The site on the toxin CcdB from Acidobacteriota poses a mixed chemical problem. Nonpolar side chains lie beside charged residues and exposed loop backbone, so a binder has to cover greasy surface without leaving buried polar groups unpaired. Here the binder was a nanobody (VHH). All structures and binding effects below were inferred by computation, not observed.

Target sequence: MAQFSVHANPNARSKGEVPYLLDVQSDLMSLLATRVVVPLYRPEGARSQALTRLTPEVRFQGMPLIAMVPEMAGIRGRDLGAAVGELASARKEILQAIDLLLTGF

Starting nanobody: QVQLVESGGGLVQAGGSLRLSCAASGFTSSINTMNWFRRAPGKEREFVAAINLGLGKTFYTDSVQGRFTISRDHAKNTVSLQMNSLRPEDTAVYYCAARVWEGASLDSYWGQGTRVTVSA

The two are predicted to dock like this:
Amino acid sequence: MAQFSVHANPNARSKGEVPYLLDVQSDLMSLLATRVVVPLYRPEGARSQALTRLTPEVRFQGMPLIAMVPEMAGIRGRDLGAAVGELASARKEILQAIDLLLTGF
Amino acid sequence: QVQLVESGGGLVQAGGSLRLSCAASGFTSSINTMNWFRRAPGKEREFVAAINLGLGKTFYTDSVQGRFTISRDHAKNTVSLQMNSLRPEDTAVYYCAARVWEGASLDSYWGQGTRVTVSA
């Protein structure tokens, strides 16, 4: 598992709204049993939730998504399926949003 | 049975205040975030405020920043929205929502809503 790996949301009830989960755990913390993930929302249901820098828009394999950083959570690594892609290109925007959530800056 | 029940809505004059409450019951997993959304007549539902219960961090949409405060009451498993300096454009049905992680599955639950009317 690598930082900025993208995984499918396994929940059939919510995957229409939240198709993907983004792993934001630092690779230096690979010994931890948990991964910190951010849900990636389809914009149709989440456009009104845009909080500027706190919920950055990203594009994954041509699909526009909203990284809902305020809903990030630690989950067990073994509960994540295989990666279906990666979003390292959004590193700056995602880390800035996480810094804003945690520190206010 | 999982339930979110909103209360505290009503009619208030502009400049006034209201406090909404959302009571959560029946959840078997810890709630990750509690949110308030609103839907004004003829408009799409929009985000208002949220609290990440694990981190204790709060965040707000721009139009309510500085006027609304989301908070939790640990003793009652409730989340409140204190709404100050109310404006007619805050008129909406306000919904409580909960985001719950079960493993890697993210579930969302919604209340039925409470109506807030702000008169000029």
């Amino acid at each position: 598992m690598a930082q900025f790996s993208v995984h499918a949301n396994p929940n059939a009830r919510s995957k229409g709204e939240v198709p993907y989960l983004l792993d934001v755990q630092s690779d230096l913390m690979s010994l931890l049993a948990t991964r910190v993930v951010v849900p990636l929302y389809r914009p149709e249901g989440a456009r009104s939730q845009a909080l500027t820098r706190l919920t950055p828009e990203v594009r994954f394999q041509g699909m526009p998504l909203i990284a809902m950083v305020p809903e990030m959570a630690g989950i067990r690594g073994r509960d994540l399926g295989a990666a279906v892609g990666e979003l390292a290109s959004a590193r700056k925007e995602i880390l800035q949003a996480i810094d804003l959530l945690l520190t206010g800056f | 049975q999982v339930q979110l029940v909103e209360s505290g809505g009503g009619l208030v004059q502009a400049g006034g205040s209201l406090r909404l409450s959302c009571a959560a019951s029946g959840f078997t997993s810890s709630i990750n975030t509690m949110n308030w959304f609103r839907r004004a007549p003829g408009k799409e539902r929009e985000f208002v405020a949220a609290i990440n219960l694990g981190l204790g961090k709060t965040f707000y949409t721009d139009s309510v920043q500085g006027r609304f405060t989301i908070s939790r009451d640990h003793a009652k498993n409730t989340v409140s929205l204190q709404m100050n300096s109310l404006r007619p454009e805050d008129t909406a049905v306000y919904y409580c929502a909960a985001r719950v992680w079960e493993g890697a599955s993210l579930d969302s639950y919604w209340g039925q809503g409470t109506r807030v009317t702000v008169s000029a």

Numbering runs sequentially along each chain rather than by an antibody scheme. Each round was compared with the baseline, meaning the best design up to that point.

## Round 1: position 55

The change was L to D at position 55 in CDR2, where the leucine rested against target L101 and L102. It was predicted to weaken binding. No reliable pose emerged, but a carboxylate is probably costly to desolvate beside two leucines.

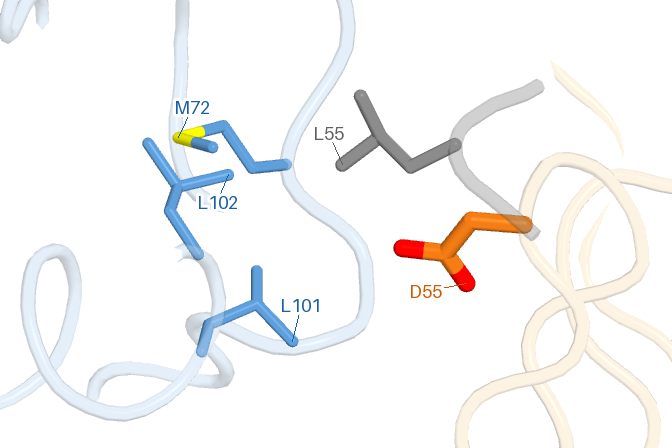
L to D at position 55 near target M72, L101 and L102, with the old side chain gray, the new orange and target residues blue. Here and below, any dashes link polar atoms that lie close in one sampled model; the description keeps to bonds found in a majority of the models.

## Round 2: position 59

F to L at position 59 replaced a CDR2 ring that touched target L51, L54, P70 and L101. The variant underperformed in silico. It could not be placed with confidence, so the contacts leave the loss unexplained.

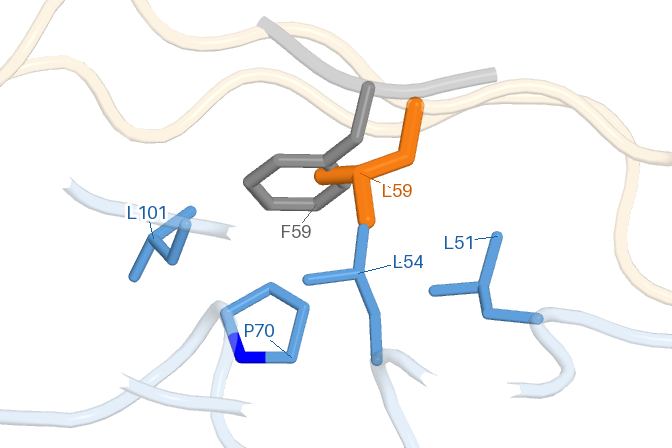
F to L at position 59, with target L51, L54, P70 and L101.

## Round 3: position 57

K to M at position 57 removed a CDR2 lysine that lay against target L102 and hydrogen-bonded to its backbone. The calculation disfavored it and gave no dependable pose. Methionine cannot donate that bond, which may have mattered in this design.

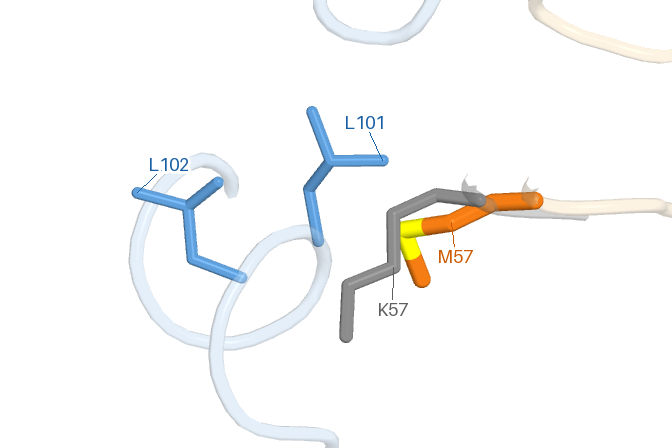
K to M at position 57, beside target L101 and L102.

## Round 4: position 106

In CDR3, L to N at position 106 altered a residue whose side chain touched target V18 and P39 and whose backbone bonded to target N11 and S14. The result was a predicted loss. The pose was uncertain, but a small polar amide plausibly covers valine and proline poorly.

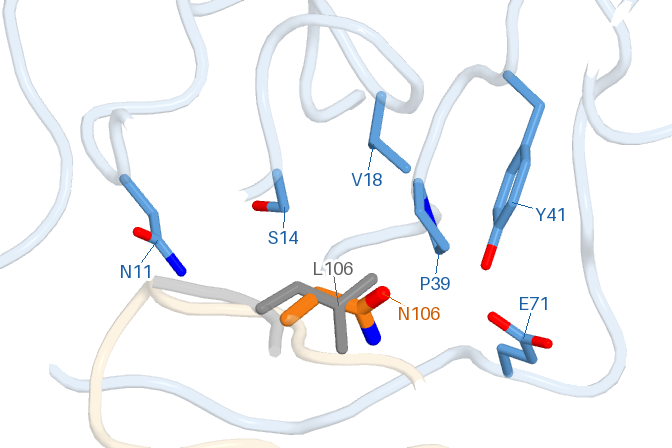
L to N at position 106, near target N11, S14, V18 and P39.

## Round 5: positions 57, 101 and 103

This round combined K to L at position 57, W to V at position 101 and G to M at position 103. K57 bonded to the backbone of target L102. In CDR3, W101 covered target L21, V37, P39, A73 and I75, while G103 only grazed target I75 and D79.

The combination underperformed in silico, with no trustworthy pose. Valine may have left much of that hydrophobic patch uncovered, though no single change can be blamed.

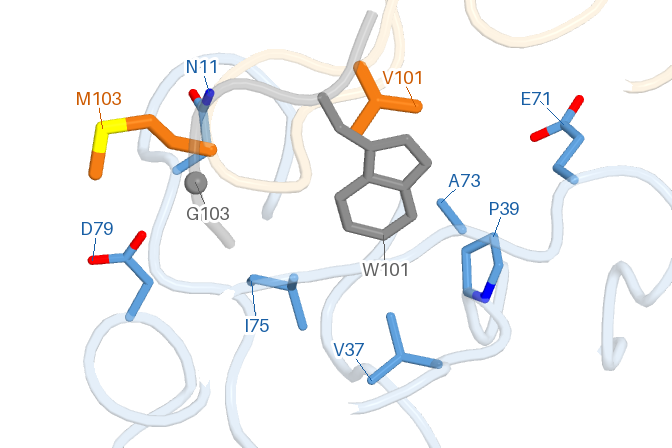
W to V at position 101 and G to M at position 103, near target V37, P39, I75 and D79.

## Round 6: positions 55, 59 and 103

L to V at position 55 came with F to L at position 59 and G to N at position 103. L55 and F59 shared the leucine-rich surface around target L101, and G103 skimmed target I75 and D79.

Binding was predicted to weaken, and the geometry was unresolved. The position 59 change had already been disfavored alone, so this says little about the other two.

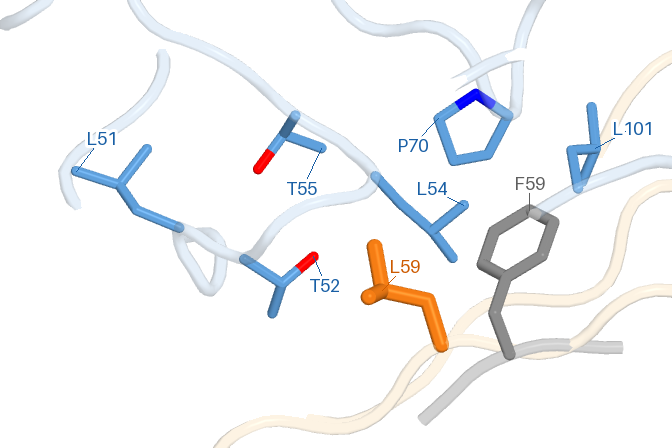
F to L at position 59, among target L51, L54, P70 and L101.

## Round 7: position 99

R to K at position 99 exchanged one positive CDR3 residue for another. The arginine hydrogen-bonded to target Y41 and lay against target E71, forming a salt bridge. The calculation strongly favored lysine, and this variant became the baseline.

K99 kept the hydrogen bond and salt bridge without lying along E71. Binder F47, W101 and L106 lost contact with target L51, I75 and V18, respectively, so the contacts do not explain the gain. Perhaps a compact ammonium group fits between Y41 and E71 more easily than a broad guanidinium.

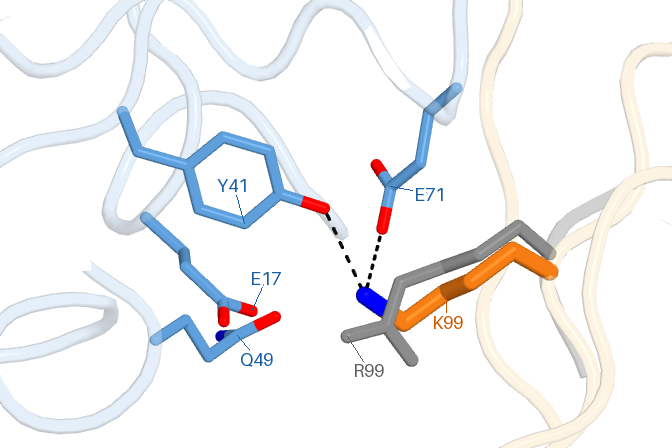
R to K at position 99, with target E17, Y41, Q49 and E71.

## Round 8: positions 32, 55 and 107

The changes were N to Y at position 32, L to I at position 55 and D to E at position 107. N32 in CDR1 touched target E71 and bonded to the backbone of target M72. L55 met target L101 and L102, while D107 bonded to target N11 and paired with target R13.

A large predicted loss followed, without a credible pose. Tyrosine might crowd the target loop, or the longer glutamate might misalign the salt bridge, but neither was tested alone.

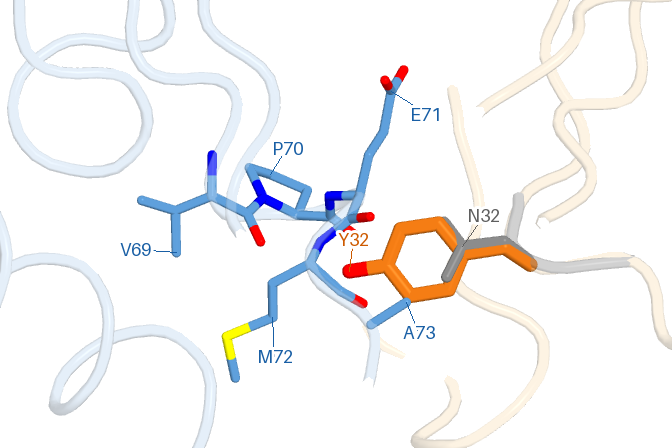
N to Y at position 32, overlaid on the earlier design's pose near target P70, E71 and M72.

## Round 9: position 106

L to Y at position 106 replaced a leucine that now touched target P39, with backbone bonds to target N11 and S14. Tyrosine outperformed it in silico and was carried forward.

Y106 contacted target V18, P39, Y41 and E71 and hydrogen-bonded to E71, while its backbone bonded to target N9 and S14. The ring probably filled more of the nonpolar surface while bringing a hydroxyl to the charged edge. Among other shifts, binder W101 regained target I75, and binder N32 moved its bond from the backbone of target M72 to that of E71.

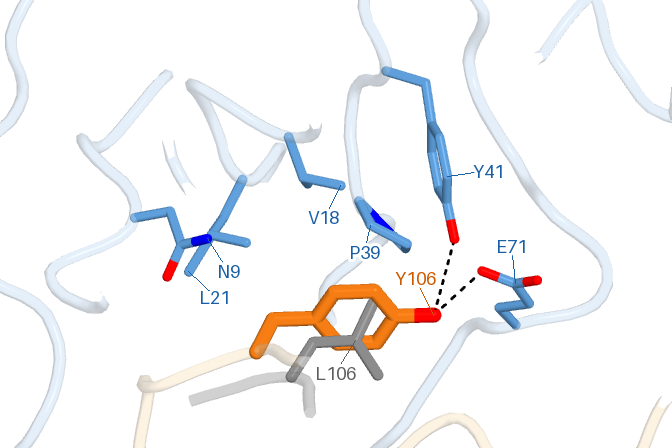
L to Y at position 106, among target V18, P39, Y41 and E71.

## Round 10: position 55

L to I at position 55 reshaped a side chain that by now touched target M72 and L101. Predicted binding was essentially unchanged, and the baseline stayed. I55 kept only L101, while binder K99 gained a bond to target Q49. Either isomer seemed to supply enough nonpolar contact.

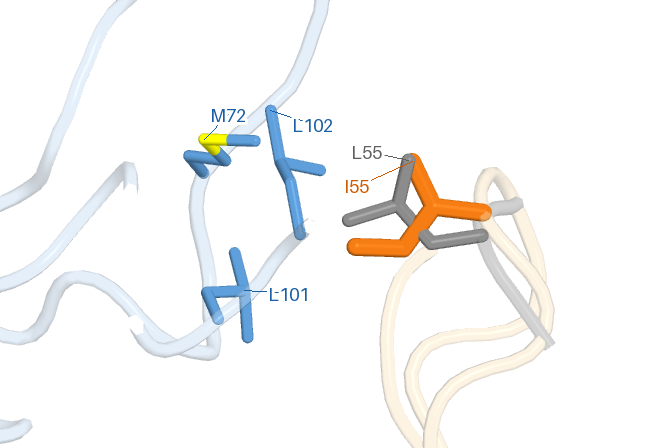
L to I at position 55, beside target M72, L101 and L102.

## Round 11: positions 54, 99 and 106

G to V at position 54 was joined by K to R at position 99 and Y to L at position 106. G54 had no consistent target contact, whereas K99 and Y106 both engaged target Y41 and E71.

The set was strongly disfavored by the calculation and had no reliable placement. Undoing two earlier gains could account for that, leaving the effect of valine unknown.

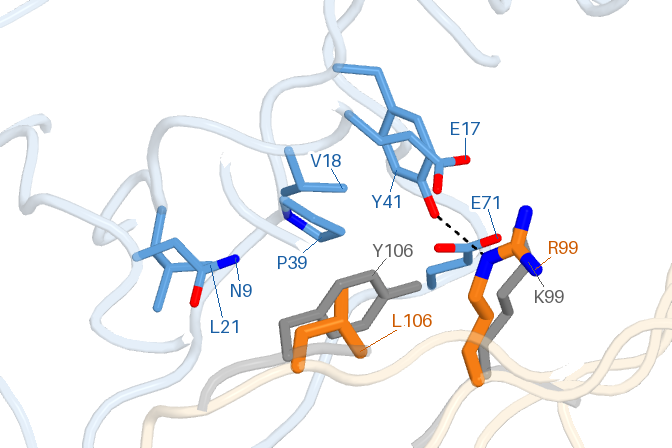
Y to L at position 106 and K to R at position 99, near target P39, Y41 and E71.

## Round 12: positions 33, 55 and 101

This variant carried T to N at position 33, L to I at position 55 and W to F at position 101. T33 in CDR1 touched target E71, and L55 met target M72 and L101. W101 covered target L21, V37, P39, A73 and I75 and bonded to the E71 backbone.

The predicted gain was large, and all three changes entered the baseline. N33 kept the E71 contact and added a bond to the backbone of target P70, while I55 touched target L101. F101 gave up P39 and the backbone bond but retained the rest of its patch. Target Q49 gained a bond from binder N35 and lost contact with binder F37.

Better pairing with the target backbone or a more compact ring may have helped. Neither was isolated, and isoleucine alone had been neutral.

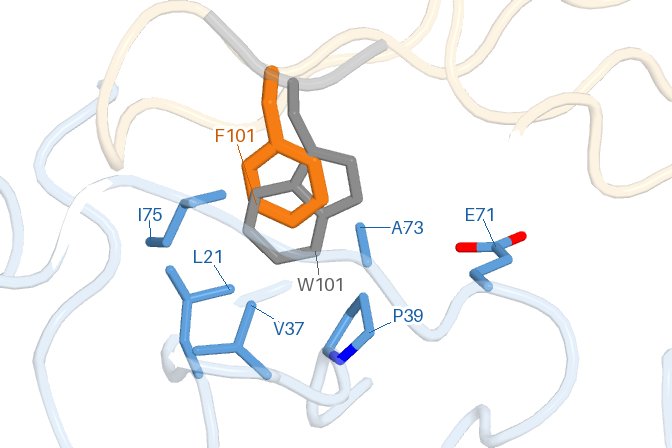
W to F at position 101, against target L21, V37, A73 and I75.

## Round 13: position 59

F to M at position 59 put a flexible chain where the ring met target L51, L54, P70 and L101. The two performed about equally in silico, so F59 remained. M59 reached only L51 and P70, but binder K57 regained its bond to the backbone of target L102, possibly compensating.

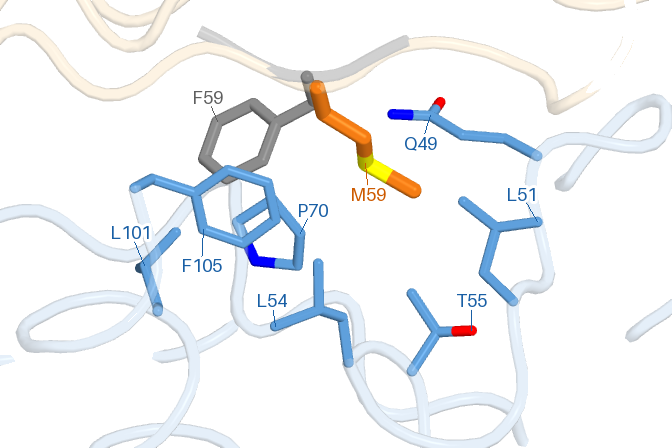
F to M at position 59, with target L51, L54, P70 and L101.

## Round 14: position 103

G to I at position 103 added a branched side chain where glycine just brushed target I75 and D79. This was predicted to weaken binding. I103 pressed against D79, and binder F37 recovered contact with target Q49. Shielding a carboxylate with hydrocarbon may be costly, or the loop may need glycine's flexibility.

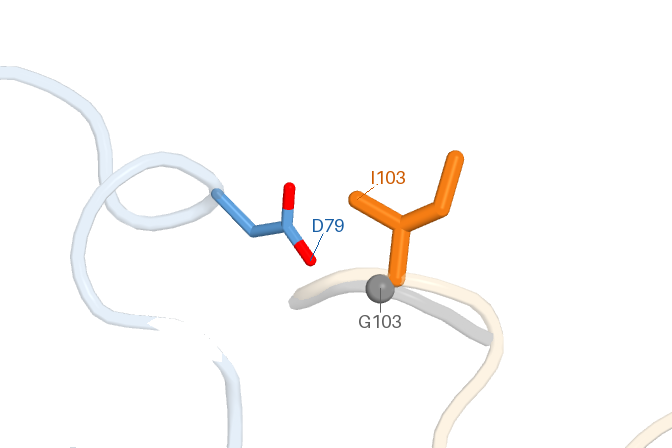
G to I at position 103, next to target D79.

## Round 15: position 59

F to T at position 59 substituted a small polar residue for the ring lying on target L51, L54, P70 and L101. The calculation had no clear preference, and the baseline was kept.

Like methionine, T59 touched L51 and P70 while binder K57 bonded to the backbone of target L102. The ring therefore seemed dispensable here. Size alone cannot explain leucine's earlier loss, which arose in a different background.

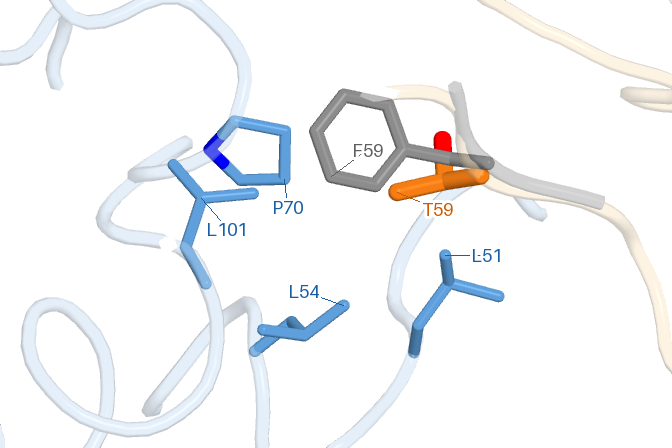
F to T at position 59, facing target L51, L54, P70 and L101.

## Round 16: positions 52, 101 and 106

N to M at position 52 accompanied F to I at position 101 and Y to Q at position 106. N52 in CDR2 bonded to the backbone of target P70 and M72. F101 covered target L21, V37, A73 and I75, and Y106 lay on target V18, P39 and Y41 while bonding to E71.

The variant underperformed by a wide margin in silico, and its pose was uncertain. Losing two rings and a backbone-binding amide probably removed too much, though their shares cannot be separated.

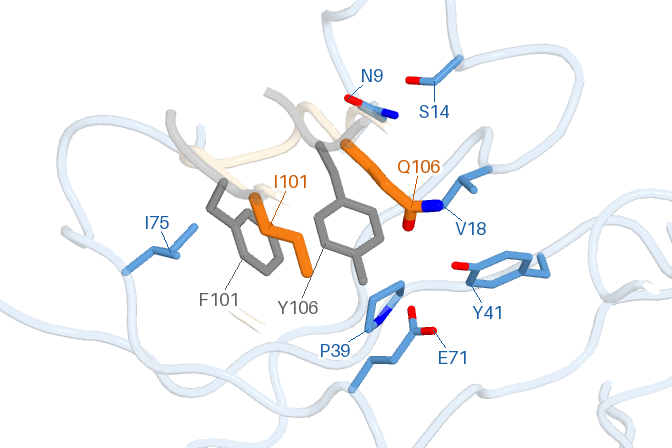
Y to Q at position 106 and F to I at position 101, overlaid on the earlier design's pose near target V18, P39, Y41 and I75.

## Round 17: position 99

K to R at position 99 was made alone, replacing the lysine that bonded to target Y41 and paired with target E71. Binding was predicted to weaken sharply, and no dependable pose resulted. This mirrored round 7 and suggests that shape matters here even when charge is conserved.

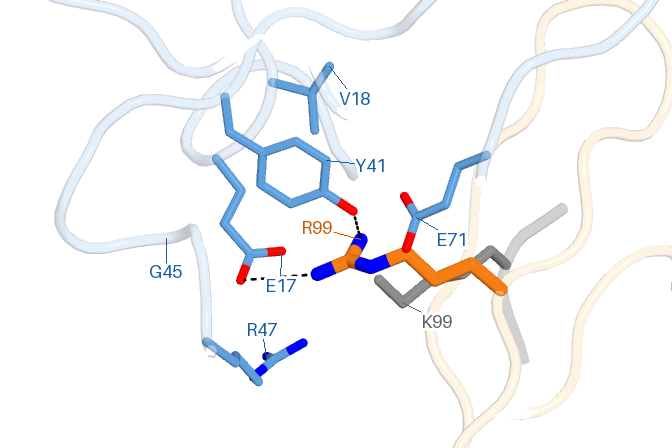
K to R at position 99, near target E17, Y41, R47 and E71.

## Round 18: position 101

F to L at position 101 replaced the ring covering target L21, V37, A73 and I75. There was no appreciable predicted gain or loss, so F101 stayed. The leucine touched only I75, while binder Y106 picked up target L21. That sharing of the patch may explain the tolerance.

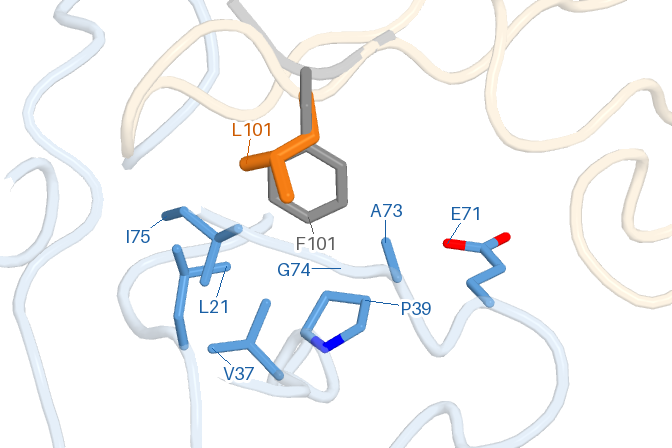
F to L at position 101, with target L21, V37, A73 and I75.

## The best design and what the predictions favor

The best design came from round 12 and far outperformed the start in silico. It carried T to N at position 33, L to I at position 55, R to K at position 99, W to F at position 101 and L to Y at position 106.

Final nanobody: QVQLVESGGGLVQAGGSLRLSCAASGFTSSINNMNWFRRAPGKEREFVAAINLGIGKTFYTDSVQGRFTISRDHAKNTVSLQMNSLRPEDTAVYYCAAKVFEGASYDSYWGQGTRVTVSA

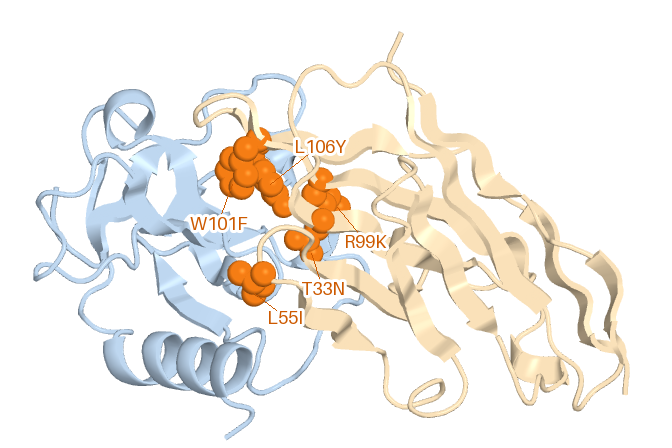
The final complex, with the target pale blue, the binder pale orange and side chains that differ from the start as orange spheres.

The predictions most clearly favor lysine at binder position 99 and tyrosine at 106, both engaging target Y41 and E71 and each supported by a single change. In the best model, binder N32, N33 and N52 bonded to the target backbone from P70 to M72, and binder D107 paired with target R13. Short polar side chains look suitable at those positions, although none was tested alone.

For the nonpolar patches, the predictions favor leucine or isoleucine at binder position 55 and phenylalanine or leucine at 101. Position 59 accepted phenylalanine, methionine or threonine in the later baseline. The calculations argue against arginine at 99 and isoleucine in place of G103, and, at least in the starting design, against aspartate at 55, methionine at 57, leucine at 59 and asparagine at 106.